Shaping a minibinder against a Saccharibacteria methyltransferase

An isoleucine on a surface helix is the most distinctive residue of this site on a methyltransferase from a Candidatus Saccharibacteria bacterium, a hydrophobic side chain with many polar neighbours. A 69-residue minibinder was varied against this target, with a script choosing the replacements and each variant built on the current lead. All structures and outcomes here came from structure prediction and its scoring of the interface, with nothing measured at the bench.

Target: MVDFLVTGIRLNCETKPDLFSPKGLDSGTRILLESVPKVMPDYQSAIDWGCGWGAIGIILAKCNPHAEAIALDSDIAAVSTAQANKELNGVTNLTVIASHGFDQVEADKKFDLITSNPPTHRGREVVETMISQSLTRLNNDGVLLIVIEARLKPWVARQMKEAFGNYRIVKRSPKHVVLKAVKMVQ

Starting binder: MESKELKKLKKIAEEEFKKIKKKNKSKDKVFQDFADFFTKKSRKTKIGSPDNSDYIEFLNFSSKLLKKL

The starting binder used its second and third helices. From helix 2, A35 and F38 rested on that isoleucine, target I76, and F31 lay against target V79 and Q83. From helix 3, L59 also reached I76, while N60, S63 and K67 made hydrogen bonds around target A98, D103 and Q104.

The first variant, S26K, left predicted affinity about unchanged. Binder S26 sat in the loop before helix 2 and had no steady contact with the target. The lysine version could not be placed with confidence, so little could be said about its interactions, and the starting design remained the current lead.

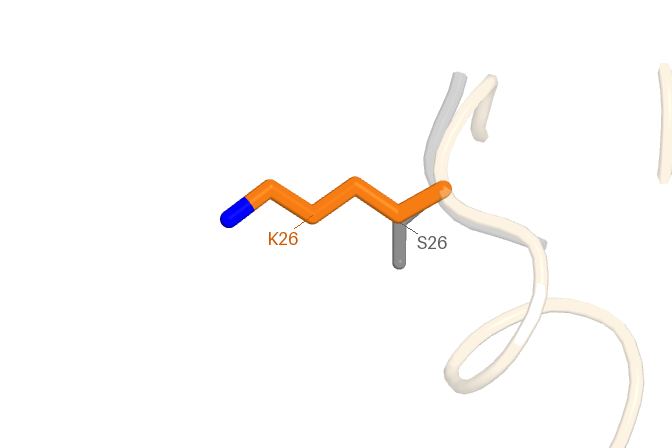
S26K, with no target residue near enough to draw; close-ups show the old side chain in gray, the new one in orange and target residues in blue. Each close-up shows one of several predicted models, with close polar atoms joined by dashes; the text counts only contacts that most of the models share.

With N60Y, the modelled interface deteriorated. Binder N60, on helix 3, had hydrogen-bonded to target D103, and the variant had no reliable pose. A compact amide can both donate and accept hydrogen bonds near the helix surface, whereas tyrosine carries its hydroxyl much farther out on a rigid ring. That probably suited this polar loop poorly, and N60 stayed.

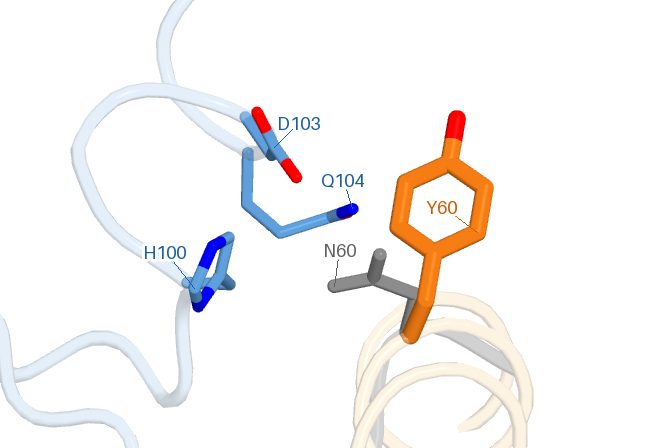
N60Y beside target H100, D103 and Q104.

D28S/D51Y was superior by the score. Binder D28, on helix 2, had placed a negative charge close to target E87. Serine instead hydrogen-bonded to that glutamate and sat against target A84. In the loop before helix 3, binder D51 had only grazed target R122, while tyrosine lay against both R122 and V126. Binder F34 and L66 also came into contact with target I76. Relief of charge repulsion and added aromatic packing were both plausible causes, but neither replacement was tried alone. The pair became the current lead.

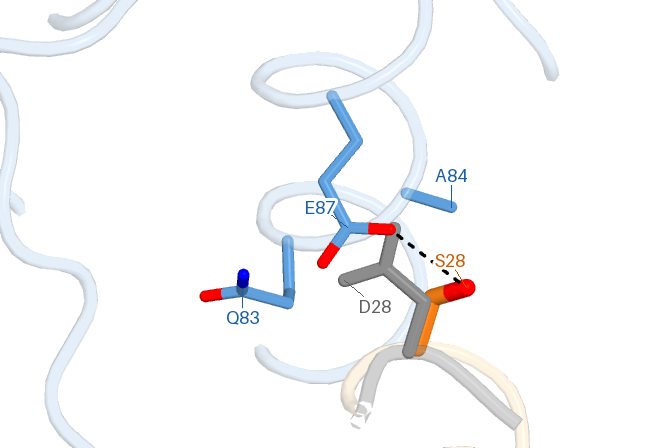
D28S with target Q83, A84 and E87.

Predicted affinity was far lower for S63R. Binder S63, on helix 3, had fitted against target A98 and Q104 and hydrogen-bonded to the A98 backbone. No dependable pose emerged with arginine. The likely problem was space, since a serine that reaches the target's backbone implies a close approach with little room for a long, charged side chain. The replacement was dropped.

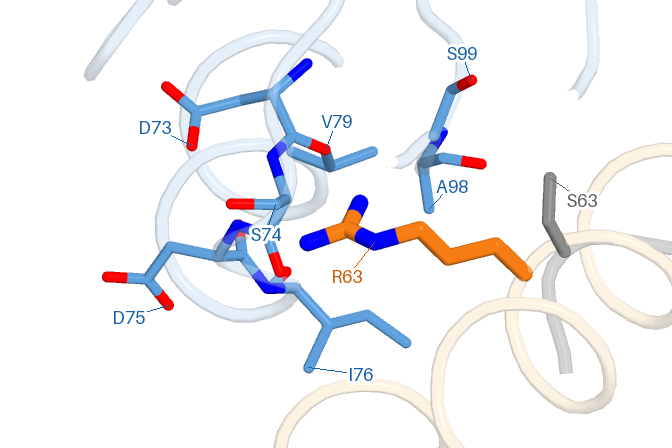
S63R among target residues including I76, V79, A98 and S99.

Y55K/L59Y was also far inferior by the score. On helix 3, binder Y55 had hydrogen-bonded to the backbone of target S74, and L59 had nestled against target S74, S99 and H100. The variant's placement was uncertain. It removed a ring and added a charge at one position while putting a bulkier, more polar group at the other. Either could have disturbed the fit, and neither was kept.

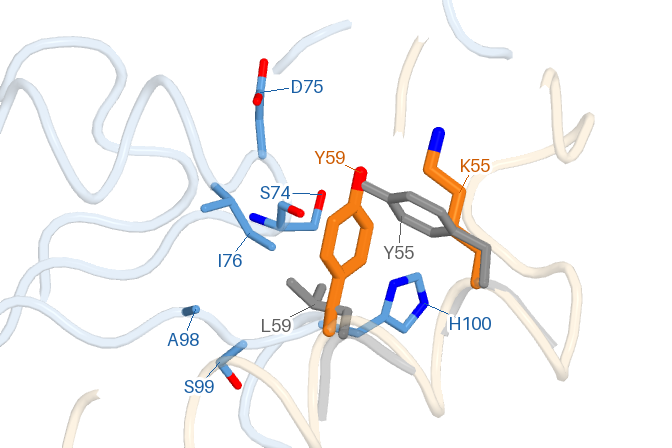
Y55K/L59Y near target S74, I76, S99 and H100.

The modelled interface deteriorated sharply with A35F/L59F. Binder A35 had touched target I76 with only a methyl group, so phenylalanine there may have held the two proteins apart. Binder position 59, facing target S74, S99 and H100, again received an aromatic ring, and again no trustworthy pose resulted. Crowding was a reasonable inference, though both rings at 59 had arrived with another replacement and could not be blamed separately. The current lead stood.

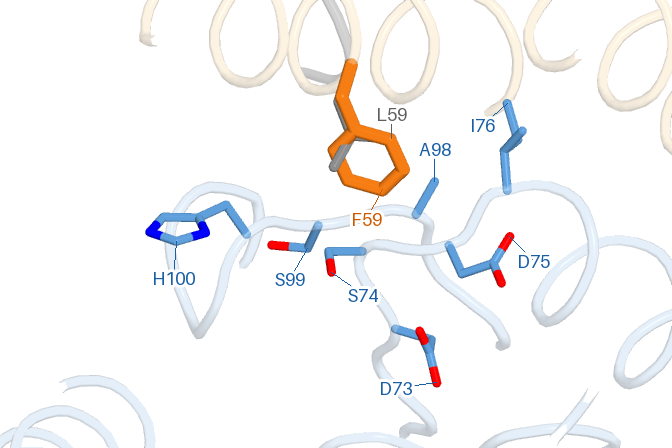
L59F near target S74, I76, A98, S99 and H100.

L66A gave much lower predicted affinity. Binder L66, toward the end of helix 3, had leaned on target I76, and the alanine variant had no well-defined pose. Shortening the side chain presumably removed hydrophobic cover from I76, and may also have loosened the packing between the binder's own helices. Leucine was retained.

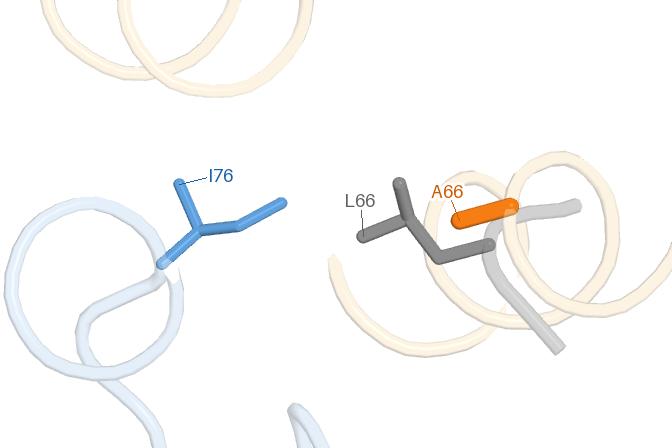
L66A and target I76.

By the score, S26D was far inferior. In the current lead, binder S26 just brushed target E87, and with aspartate the binder could not be confidently positioned. An acid here may have recreated the repulsion that D28 once faced. That reading fitted the harmlessness of lysine at the same position earlier, although no pose confirmed it. The aspartate was discarded.

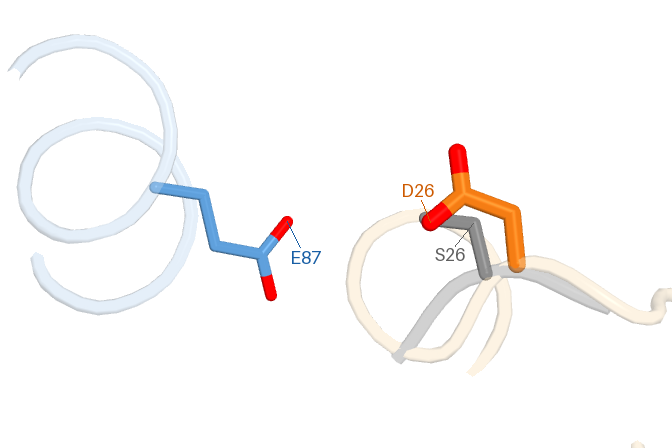
S26D and target E87.

For R43K/L66W, predicted affinity was far lower. Binder R43, on helix 2, had no regular target contact, and lysine preserved its charge. Tryptophan at binder position 66, the leucine that had met target I76, was therefore the likelier cause, though it was not isolated and the pose was unreliable. Together with L66A, this suggested a position that needed a medium-sized hydrophobic side chain. Neither replacement went forward.

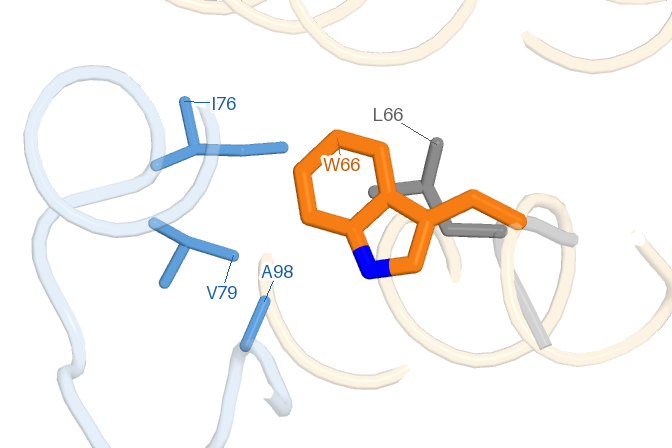
L66W with target I76, V79 and A98.

The modelled interface improved with P50Q. Binder P50, in the loop before helix 3, had made only glancing contact with target R122, and glutamine made no steady contact at all. Binder Y51 also lost its packing on target V126, and binder Y55 its hydrogen bond to the target S74 backbone. The contacts did not explain the gain, though removing proline's constraint may have let the loop settle differently. Q50 joined the current lead.

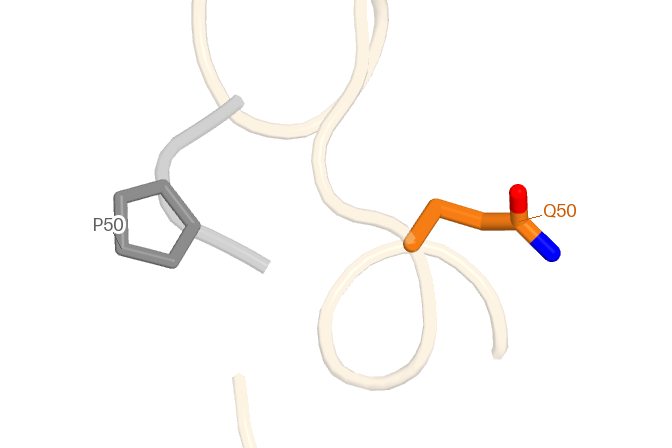
P50Q, with no target residue close enough to draw.

K67Q raised predicted affinity further. Near the end of helix 3, binder K67 had lain against target I97 and hydrogen-bonded to the backbone of target Q104. Glutamine kept the I97 contact and bonded to the Q104 side chain instead, while binder L59 lost touch with target S99. A shorter, neutral amide may have suited this partly hydrophobic strand edge better than a charge that is costly to strip of water. It was carried forward.

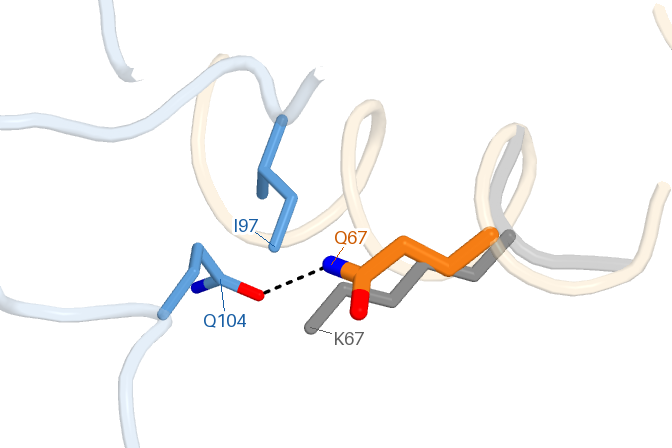
K67Q with target I97 and Q104.

S26K/S49D came out superior by the score. Binder K26 lightly touched target E87, where the serine by then had no steady contact, and binder loop position 49 stayed clear of the target before and after. Binder Y51 gained a hydrogen bond to the target R122 backbone, although binder K27 moved near the like charge of target K86. Lysine could have offered a mild attraction to E87, but it had made no difference alone in the starting design, so the credit could not be assigned. Both replacements entered the current lead.

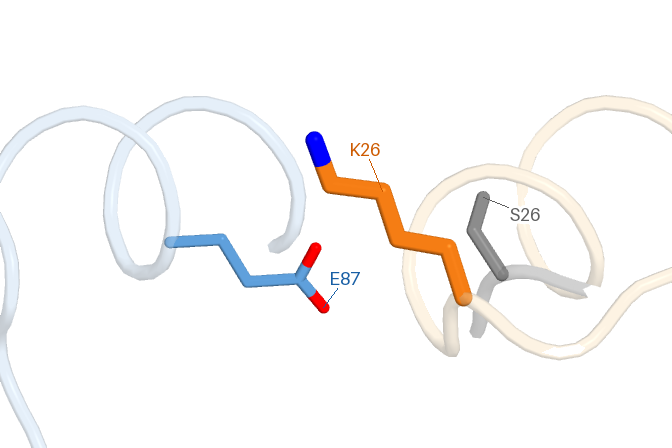
S26K and target E87.

With S63G, the modelled interface improved again. Glycine gave up the serine's hydrogen bond to the target A98 backbone and its packing on Q104, keeping only faint contact with A98. In exchange, binder K64 settled against target Q104, and binder Q67 switched its hydrogen bond from Q104 to the backbone of target V96. Glycine usually costs helix stability, but here the missing side chain may have let helix 3 seat better along the strand. This agreed with the arginine result in pointing to tight space, and G63 was adopted.

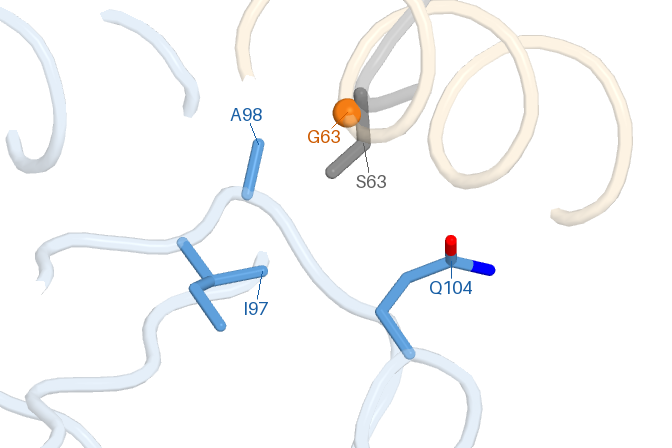
S63G with target I97, A98 and Q104.

L59I scored about level with the current lead. Binder L59 had contacted target S74 and H100, whereas isoleucine contacted S74, I76 and A98. Binder S28, Q50 and Y51 picked up packing on target E87, S74 and V126 respectively, but binder F34 left target I76 and binder Q67 lost its bond to the target V96 backbone. Gains and losses apparently balanced, suggesting that another aliphatic residue of the same size was acceptable. Leucine stayed.

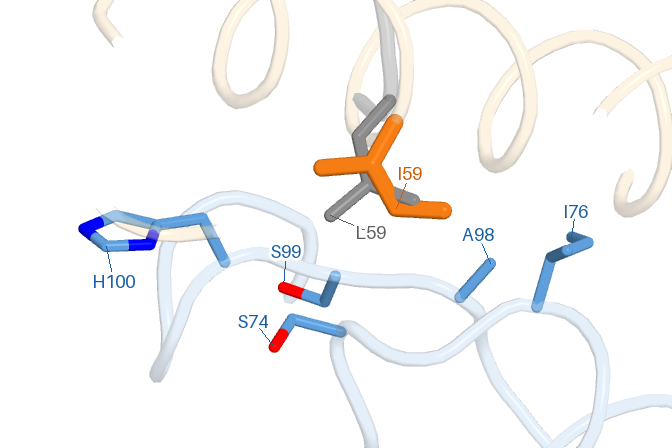
L59I with target S74, I76, A98, S99 and H100.

Predicted affinity hardly moved with Q32E. Binder Q32, on helix 2, had hydrogen-bonded to target K16 and S80. Glutamate barely reached S80 and formed no salt bridge with K16. The contacts did not account for the unchanged result, although exposed hydrogen bonds often contribute little because water can substitute for them. Glutamine was kept.

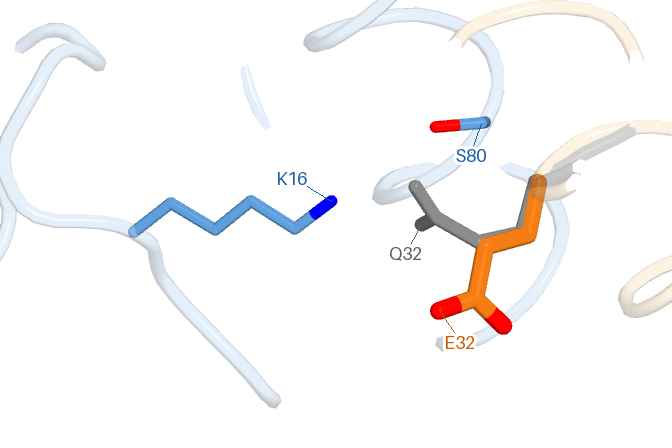
Q32E with target K16 and S80.

The best design overall carried S26K/D28S/S49D/P50Q/D51Y/S63G/K67Q. It was far superior to the start by the score, and its interface was predicted with confidence.

Final binder: MESKELKKLKKIAEEEFKKIKKKNKKKSKVFQDFADFFTKKSRKTKIGDQYNSDYIEFLNFSGKLLQKL

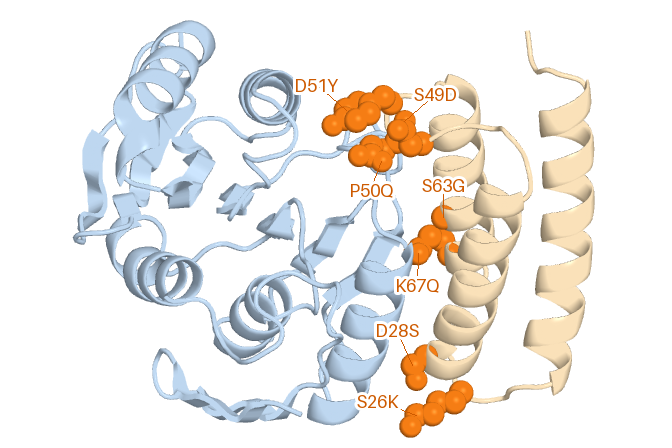
The final complex, with the target pale blue, the binder pale orange and the side chains that differ from the start as orange spheres.

Taken together, the predictions favored hydrophobic cover for target I76 from binder F34, A35 and F38, with F31 over target V79, S80 and Q83. They favored leucine or isoleucine at binder position 59 and leucine at 66, even though L66 showed no steady target contact in the final model. Variants with aromatic rings at 35, 59 or 66 fared badly, always as parts of pairs, and so did alanine alone at 66.

Around that core, the predictions favored neutral polar side chains on the binder: serine at 28 for target E87, asparagine at 60 for target H100, D103 and Q104, and glutamine at 67 for the target V96 backbone. Binder position 63, opposite target A98, did best with no side chain, and the loop near target R122 did well with Q50 and Y51. The things to avoid, on these predictions, were acids at 26 and probably 28, tyrosine at 60 and bulk at 63.